# Designing a minibinder against RidA

The target was the enamine deaminase RidA from Roseomonas.

Target sequence: MGIITTSNPEGLHAPHAAYSHAVLIQGASRRLVVSGQAGVTPDGRIAAHADEQIDQVFRNLDTVLKAHDMTPANVVRLTAYLVQRIHIGPWRRRRDQWLKGHQPAATLVLVNGFADPRFVAEVELEAVA

Starting binder sequence: SKEVERKVRELFKEFTEEELRKIIKRAAEDFADLEGVTVKQLLENFGKYRDEYLQFLLETLQYQYSYKQ

Structure prediction before any mutation:
Amino acid sequence: MGIITTSNPEGLHAPHAAYSHAVLIQGASRRLVVSGQAGVTPDGRIAAHADEQIDQVFRNLDTVLKAHDMTPANVVRLTAYLVQRIHIGPWRRRRDQWLKGHQPAATLVLVNGFADPRFVAEVELEAVA
Amino acid sequence: SKEVERKVRELFKEFTEEELRKIIKRAAEDFADLEGVTVKQLLENFGKYRDEYLQFLLETLQYQYSYKQ
């Protein structure tokens, strides 16, 4: 039996995106909680284009995961905050490519903005091993 | 609404035909996905989606226009 078990219990609307209604964690020895990552480069730059910011968000998530010997396959929960619905499509396409079929628990909400008004997206997650 | 339509038409003038084709195609695909329908279903039922789609398209055009500057 694996550490991560995804499920979509009967009685709920079937997911039509790359997420599961629930993720059961059993026997994990490590739990990683990652602060929200915005599309900021290591030297503090923020791209003007939302698509580039979203690409940078995923690079930043990869950096944190790699630092703890984890990959996107270890992710159990992913929460995304976006400033406009027009960015949902570009975000979903990149998320799907990044997850490669893995379906963690997920939340997406639209927010009025971020502390830095240049941000278009911020993503936090939890991972286990 | 008529105001959203007018703003969209005004912004169309700021893009080439090739740019508009790409923007409109992407906007239709993204909007249909958000509504849980195909682009074909969106077009076949356009009256139902018209106002929300036009607002989405306006926001997409405004966003794309900000990058041309």

Nothing was measured in a lab: all structures and outcomes were computed predictions.

## 1. Y67S

Next to the starting design, the Y67S variant was predicted to bind about equally well. Binder Tyr67, in helix 3, had rested against target Ala48 and His49 and hydrogen-bonded to the Ala48 backbone. Serine only grazed those residues, suggesting that the ring's contacts added little. The starting design remained the current lead.

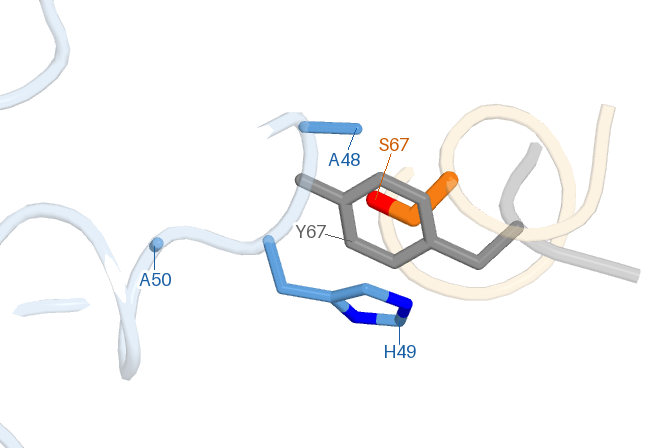
Y67S near target Ala48, His49 and Ala50, with the old side chain gray, the new one orange and target residues blue. In every panel, a dashed line is a polar contact in that particular model; the description keeps to bonds found in a majority of the models.

## 2. L34I

L34I moved predicted binding upward. In binder helix 2, both leucine and isoleucine packed against target Arg85 and Ile88, so the contacts did not explain the gain. Isoleucine branches closer to the backbone and may have fitted this surface better. The variant became the current lead, carrying Ile34 forward.

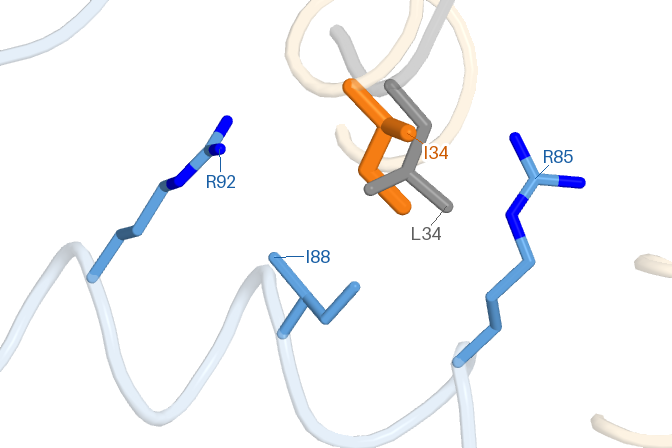
L34I beside target Arg85, Ile88 and Arg92.

## 3. D30S

The D30S variant was expected to bind far more weakly than the current lead. Binder Asp30, in helix 2, had formed a salt bridge with target Arg93. With neutral serine there, the binder could not be placed reliably, possibly because that charge pair had anchored it. Asp30 stayed.

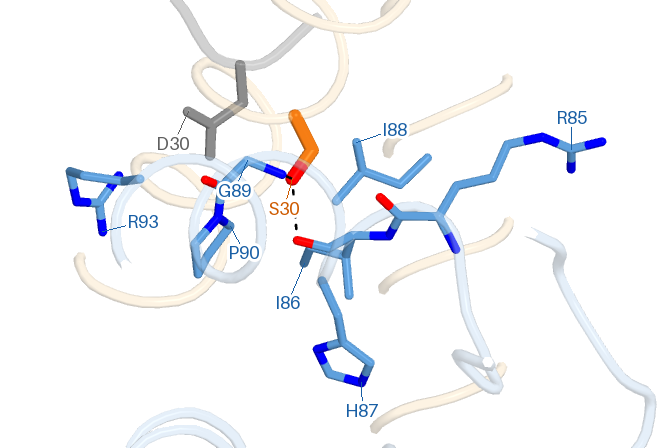
D30S with the target stretch from Arg85 to Pro90, and Arg93.

## 4. I34R

Compared with the current lead, I34R bound far worse in the prediction. Binder Ile34 had lain against target Arg85 and Ile88, whereas arginine yielded no dependable binding arrangement. A long, positive side chain probably suited neither the hydrophobic Ile88 nor the positive Arg85. The replacement was dropped.

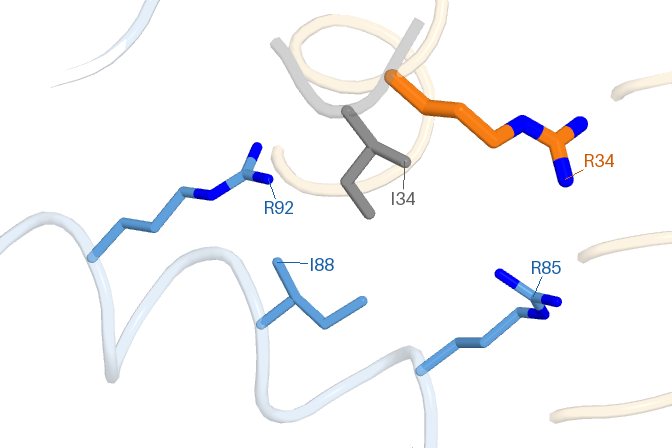
I34R alongside target Arg85, Ile88 and Arg92.

## 5. F31D

With F31D, modelled binding fell steeply. Binder Phe31, in helix 2, had only brushed target Arg85, yet aspartate left the binder's position uncertain. So slight a contact did not explain the loss; the ring may instead have supported the binder's own fold. Phe31 was kept.

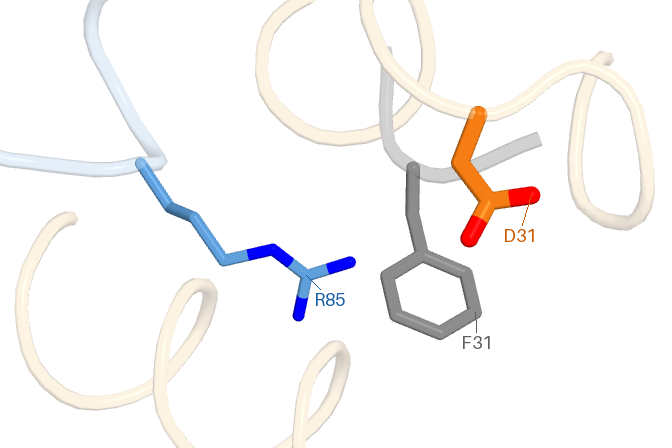
F31D near target Arg85, with the variant laid onto the earlier design's pose.

## 6. R26G

The R26G variant was expected to bind on par with the current lead. Binder Arg26, in helix 2, had leaned against target Arg93, bringing two positive charges together. Glycine made no consistent target contact, so lost packing and relieved repulsion may have cancelled out. The lead was unchanged.

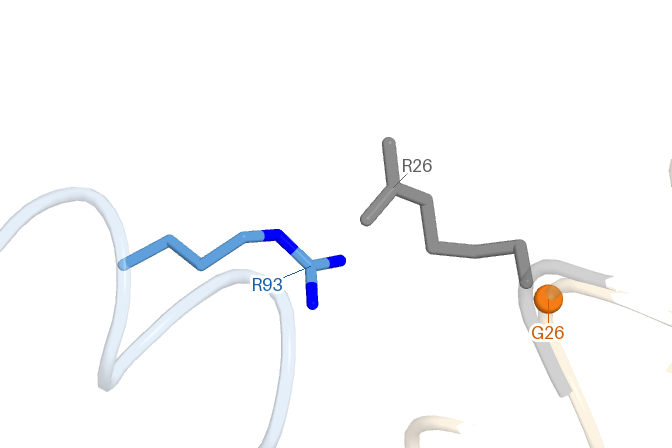
R26G near target Arg93.

## 7. F56W

Against the current lead, F56W was predicted to bind far worse. Binder Phe56, in helix 3, had packed against target Arg85 and Ile86. Tryptophan gave no trustworthy complex, perhaps because its larger double ring did not fit the same space. Phe56 stayed.

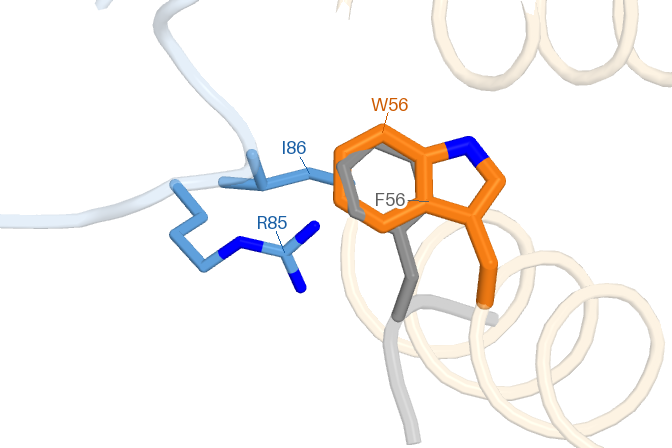
F56W beside target Arg85 and Ile86.

## 8. I34T

I34T sent predicted binding sharply downward. Where binder Ile34 had packed against target Arg85 and Ile88, threonine only skimmed them and Arg92. Threonine branches like isoleucine but is smaller and polar, suggesting that branching alone was insufficient.

Elsewhere, binder Arg26 traded its contact with target Arg93 for a salt bridge to target Asp51. Binder Asp33 lost its salt bridge to target Arg92, and binder Tyr63 its packing against target Ala50. The variant was set aside.

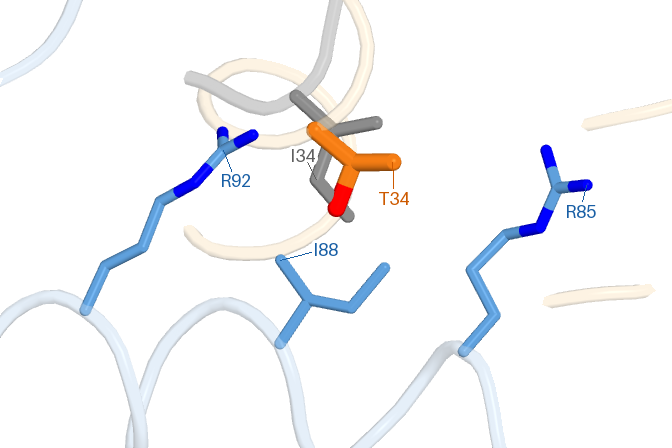
I34T with target Arg85, Ile88 and Arg92.

## 9. D30G

The D30G variant was expected to show much weaker binding than the current lead. The salt bridge from binder Asp30 to target Arg93 was removed, and no reliable placement emerged. Glycine can destabilize a helix, but the similar result with serine pointed to the missing charge as a shared cause. Asp30 was retained.

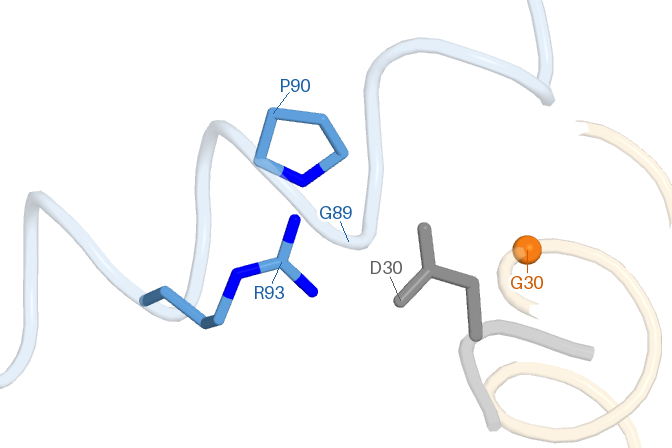
D30G near target Gly89, Pro90 and Arg93.

## 10. E35P

Relative to the current lead, E35P was computed to bind far worse. Binder Glu35, in helix 2, had formed a salt bridge with target Arg85; with proline, the complex became uncertain. Proline both removes the charge and tends to disrupt helices, and this variant could not separate those effects. Glu35 stayed.

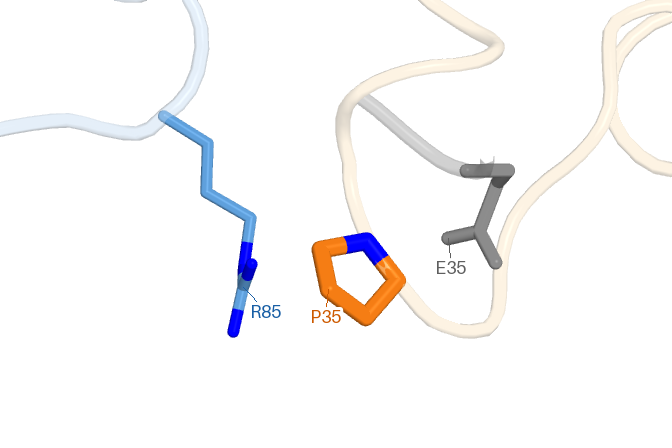
E35P beside target Arg85.

## 11. F56M

For F56M, the predicted change in binding was steeply downward. Methionine kept binder Phe56's contact with target Ile86 but lost the one with Arg85. A flat aromatic ring can lie along an arginine side chain, and flexible methionine was probably a poor substitute. The replacement was discarded.

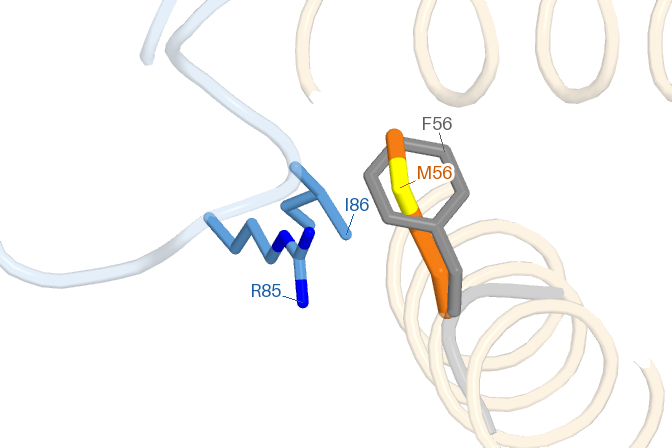
F56M with target Arg85 and Ile86.

## 12. D30N

The D30N variant was expected to bind much more weakly than the current lead. Without the salt bridge from binder Asp30 to target Arg93, the binder again had no well-defined position. Asparagine nearly matches aspartate in size and shape, making this the clearest sign that the negative charge mattered. The lead kept Asp30.

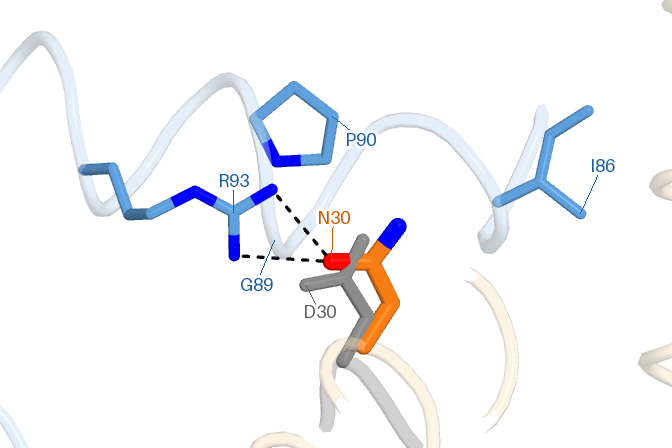
D30N near target Ile86, Gly89, Pro90 and Arg93.

## 13. E59R

Next to the current lead, E59R was predicted to bind about equally well. Binder Glu59, in helix 3, had made only glancing contact with target Gln84 and Ile86. Arginine hydrogen-bonded to Gln84 without evident benefit, suggesting that this position tolerated either charge. It was not carried forward.

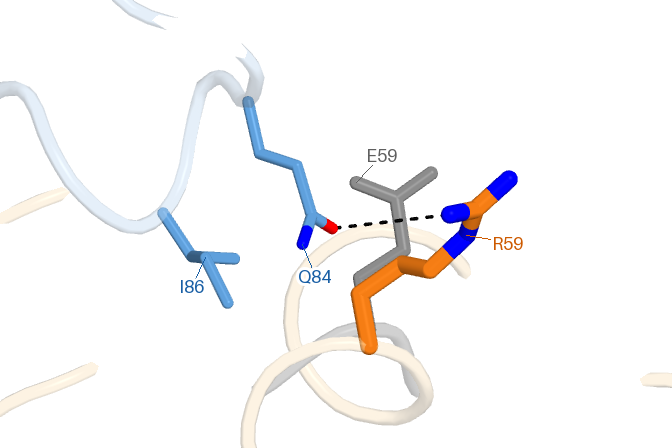
E59R beside target Gln84 and Ile86.

## 14. I34V

I34V moved modelled binding downward. Valine preserved binder Ile34's packing against target Ile88, but not against Arg85. Being one carbon shorter, it probably filled the space less well, while its nonpolar character may explain why it cost less than threonine. Ile34 stayed.

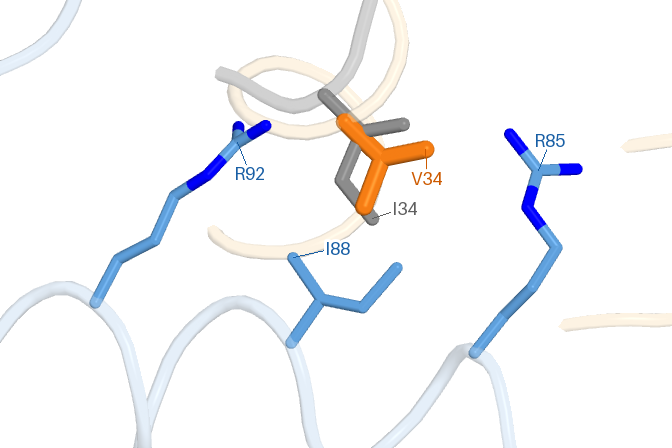
I34V near target Arg85, Ile88 and Arg92.

## 15. F56L

The F56L variant was expected to show far weaker binding than the current lead. Leucine removed the binder ring that had rested on target Arg85 and Ile86, and no convincing complex resulted. Taken with tryptophan and methionine, this suggested that phenylalanine's particular shape mattered beyond its hydrophobicity. Phe56 was retained.

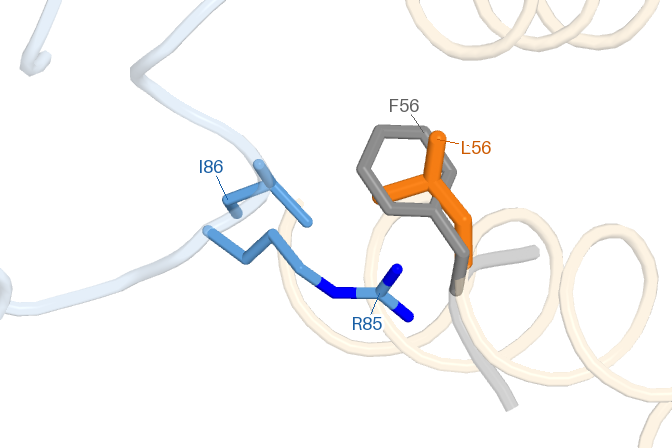
F56L alongside target Arg85 and Ile86.

## 16. F31I

Compared with the current lead, F31I was predicted to bind worse. Like binder Phe31, isoleucine only grazed target Arg85. Elsewhere, binder Glu52 gained a salt bridge to Arg85, while binder Tyr63 lost its packing against target Ala50. These shifts hinted that position 31 helped arrange the binder's helices, a role hydrophobic isoleucine may have filled better than aspartate. Phe31 stayed.

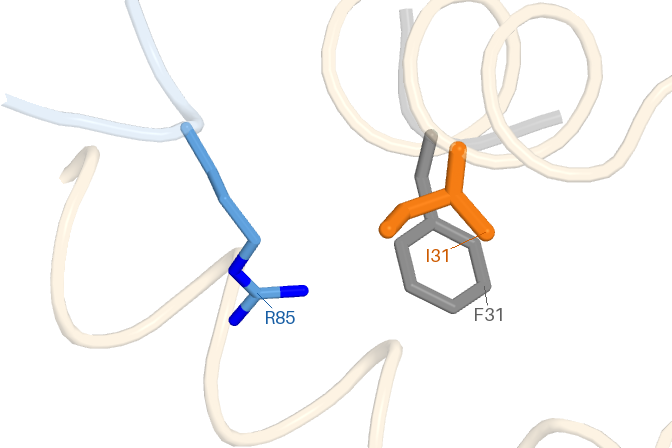
F31I near target Arg85.

## 17. Y67K

With Y67K, predicted binding moved upward. In the current lead, binder Tyr67 had packed against target His49 and hydrogen-bonded to the backbone of target Ala50. Lysine kept the His49 contact and exchanged that hydrogen bond for a salt bridge with target Asp51. Since serine had made little difference in the starting design, the gain probably came from the new charge pair rather than removal of the ring. This variant became the current lead.

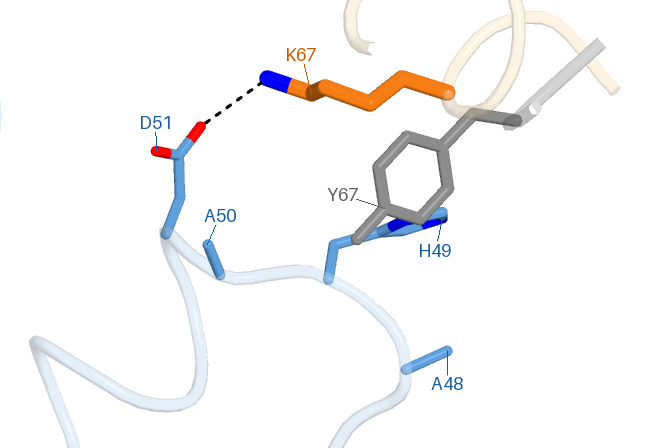
Y67K with target Ala48, His49, Ala50 and Asp51.

## The resulting design

The best design combined L34I and Y67K. It was predicted to bind far better than the starting design, and its interface was modelled with confidence.

Final binder sequence: SKEVERKVRELFKEFTEEELRKIIKRAAEDFADIEGVTVKQLLENFGKYRDEYLQFLLETLQYQYSKKQ

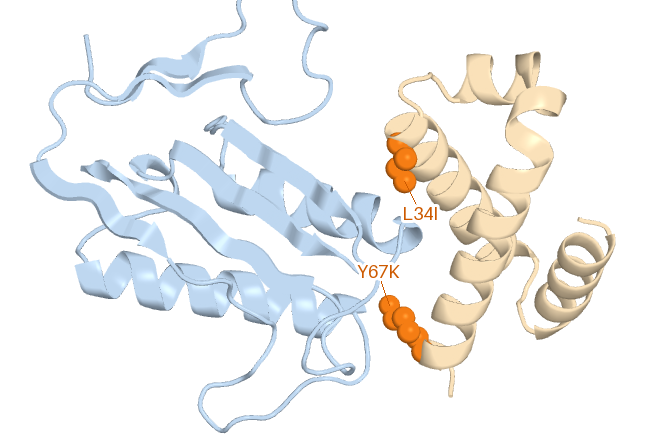
The whole final complex, with the target pale blue, the binder pale orange and the side chains introduced by L34I and Y67K as orange spheres.

## What this target wants from a binder

The predictions favored acidic side chains on binder helix 2 facing the target's arginines: Asp30 with Arg93, Asp33 with Arg92, and Glu35 with Arg85. The evidence was strongest for Asp30, where every neutral replacement tried fared far worse. Glu35 was tested only with proline, and Asp33 was never replaced.

Around target Arg85, Ile86 and Ile88, the predictions favored closely fitting hydrophobic groups: isoleucine at binder position 34 and phenylalanine at 56. In the final complex Ile34 packed only against Ile88, so its earlier Arg85 contact may have been dispensable. Phenylalanine was also preferred at binder position 31, probably for structural support.

Further along helix 3, lysine was favored at binder position 67, opposite target Asp51. Binder Tyr63 packed against target His49, Ala50, Asp51, Ile86 and His87 and hydrogen-bonded to Ala50 and Asp51, although no variant tested its importance. Binder positions 26 and 59 tolerated the replacements tried.

For the binder, the predictions argued against neutralizing Asp30, placing proline at 35, putting a smaller, polar or charged side chain at 34, or exchanging Phe31 or Phe56, even for the other hydrophobic residues tried.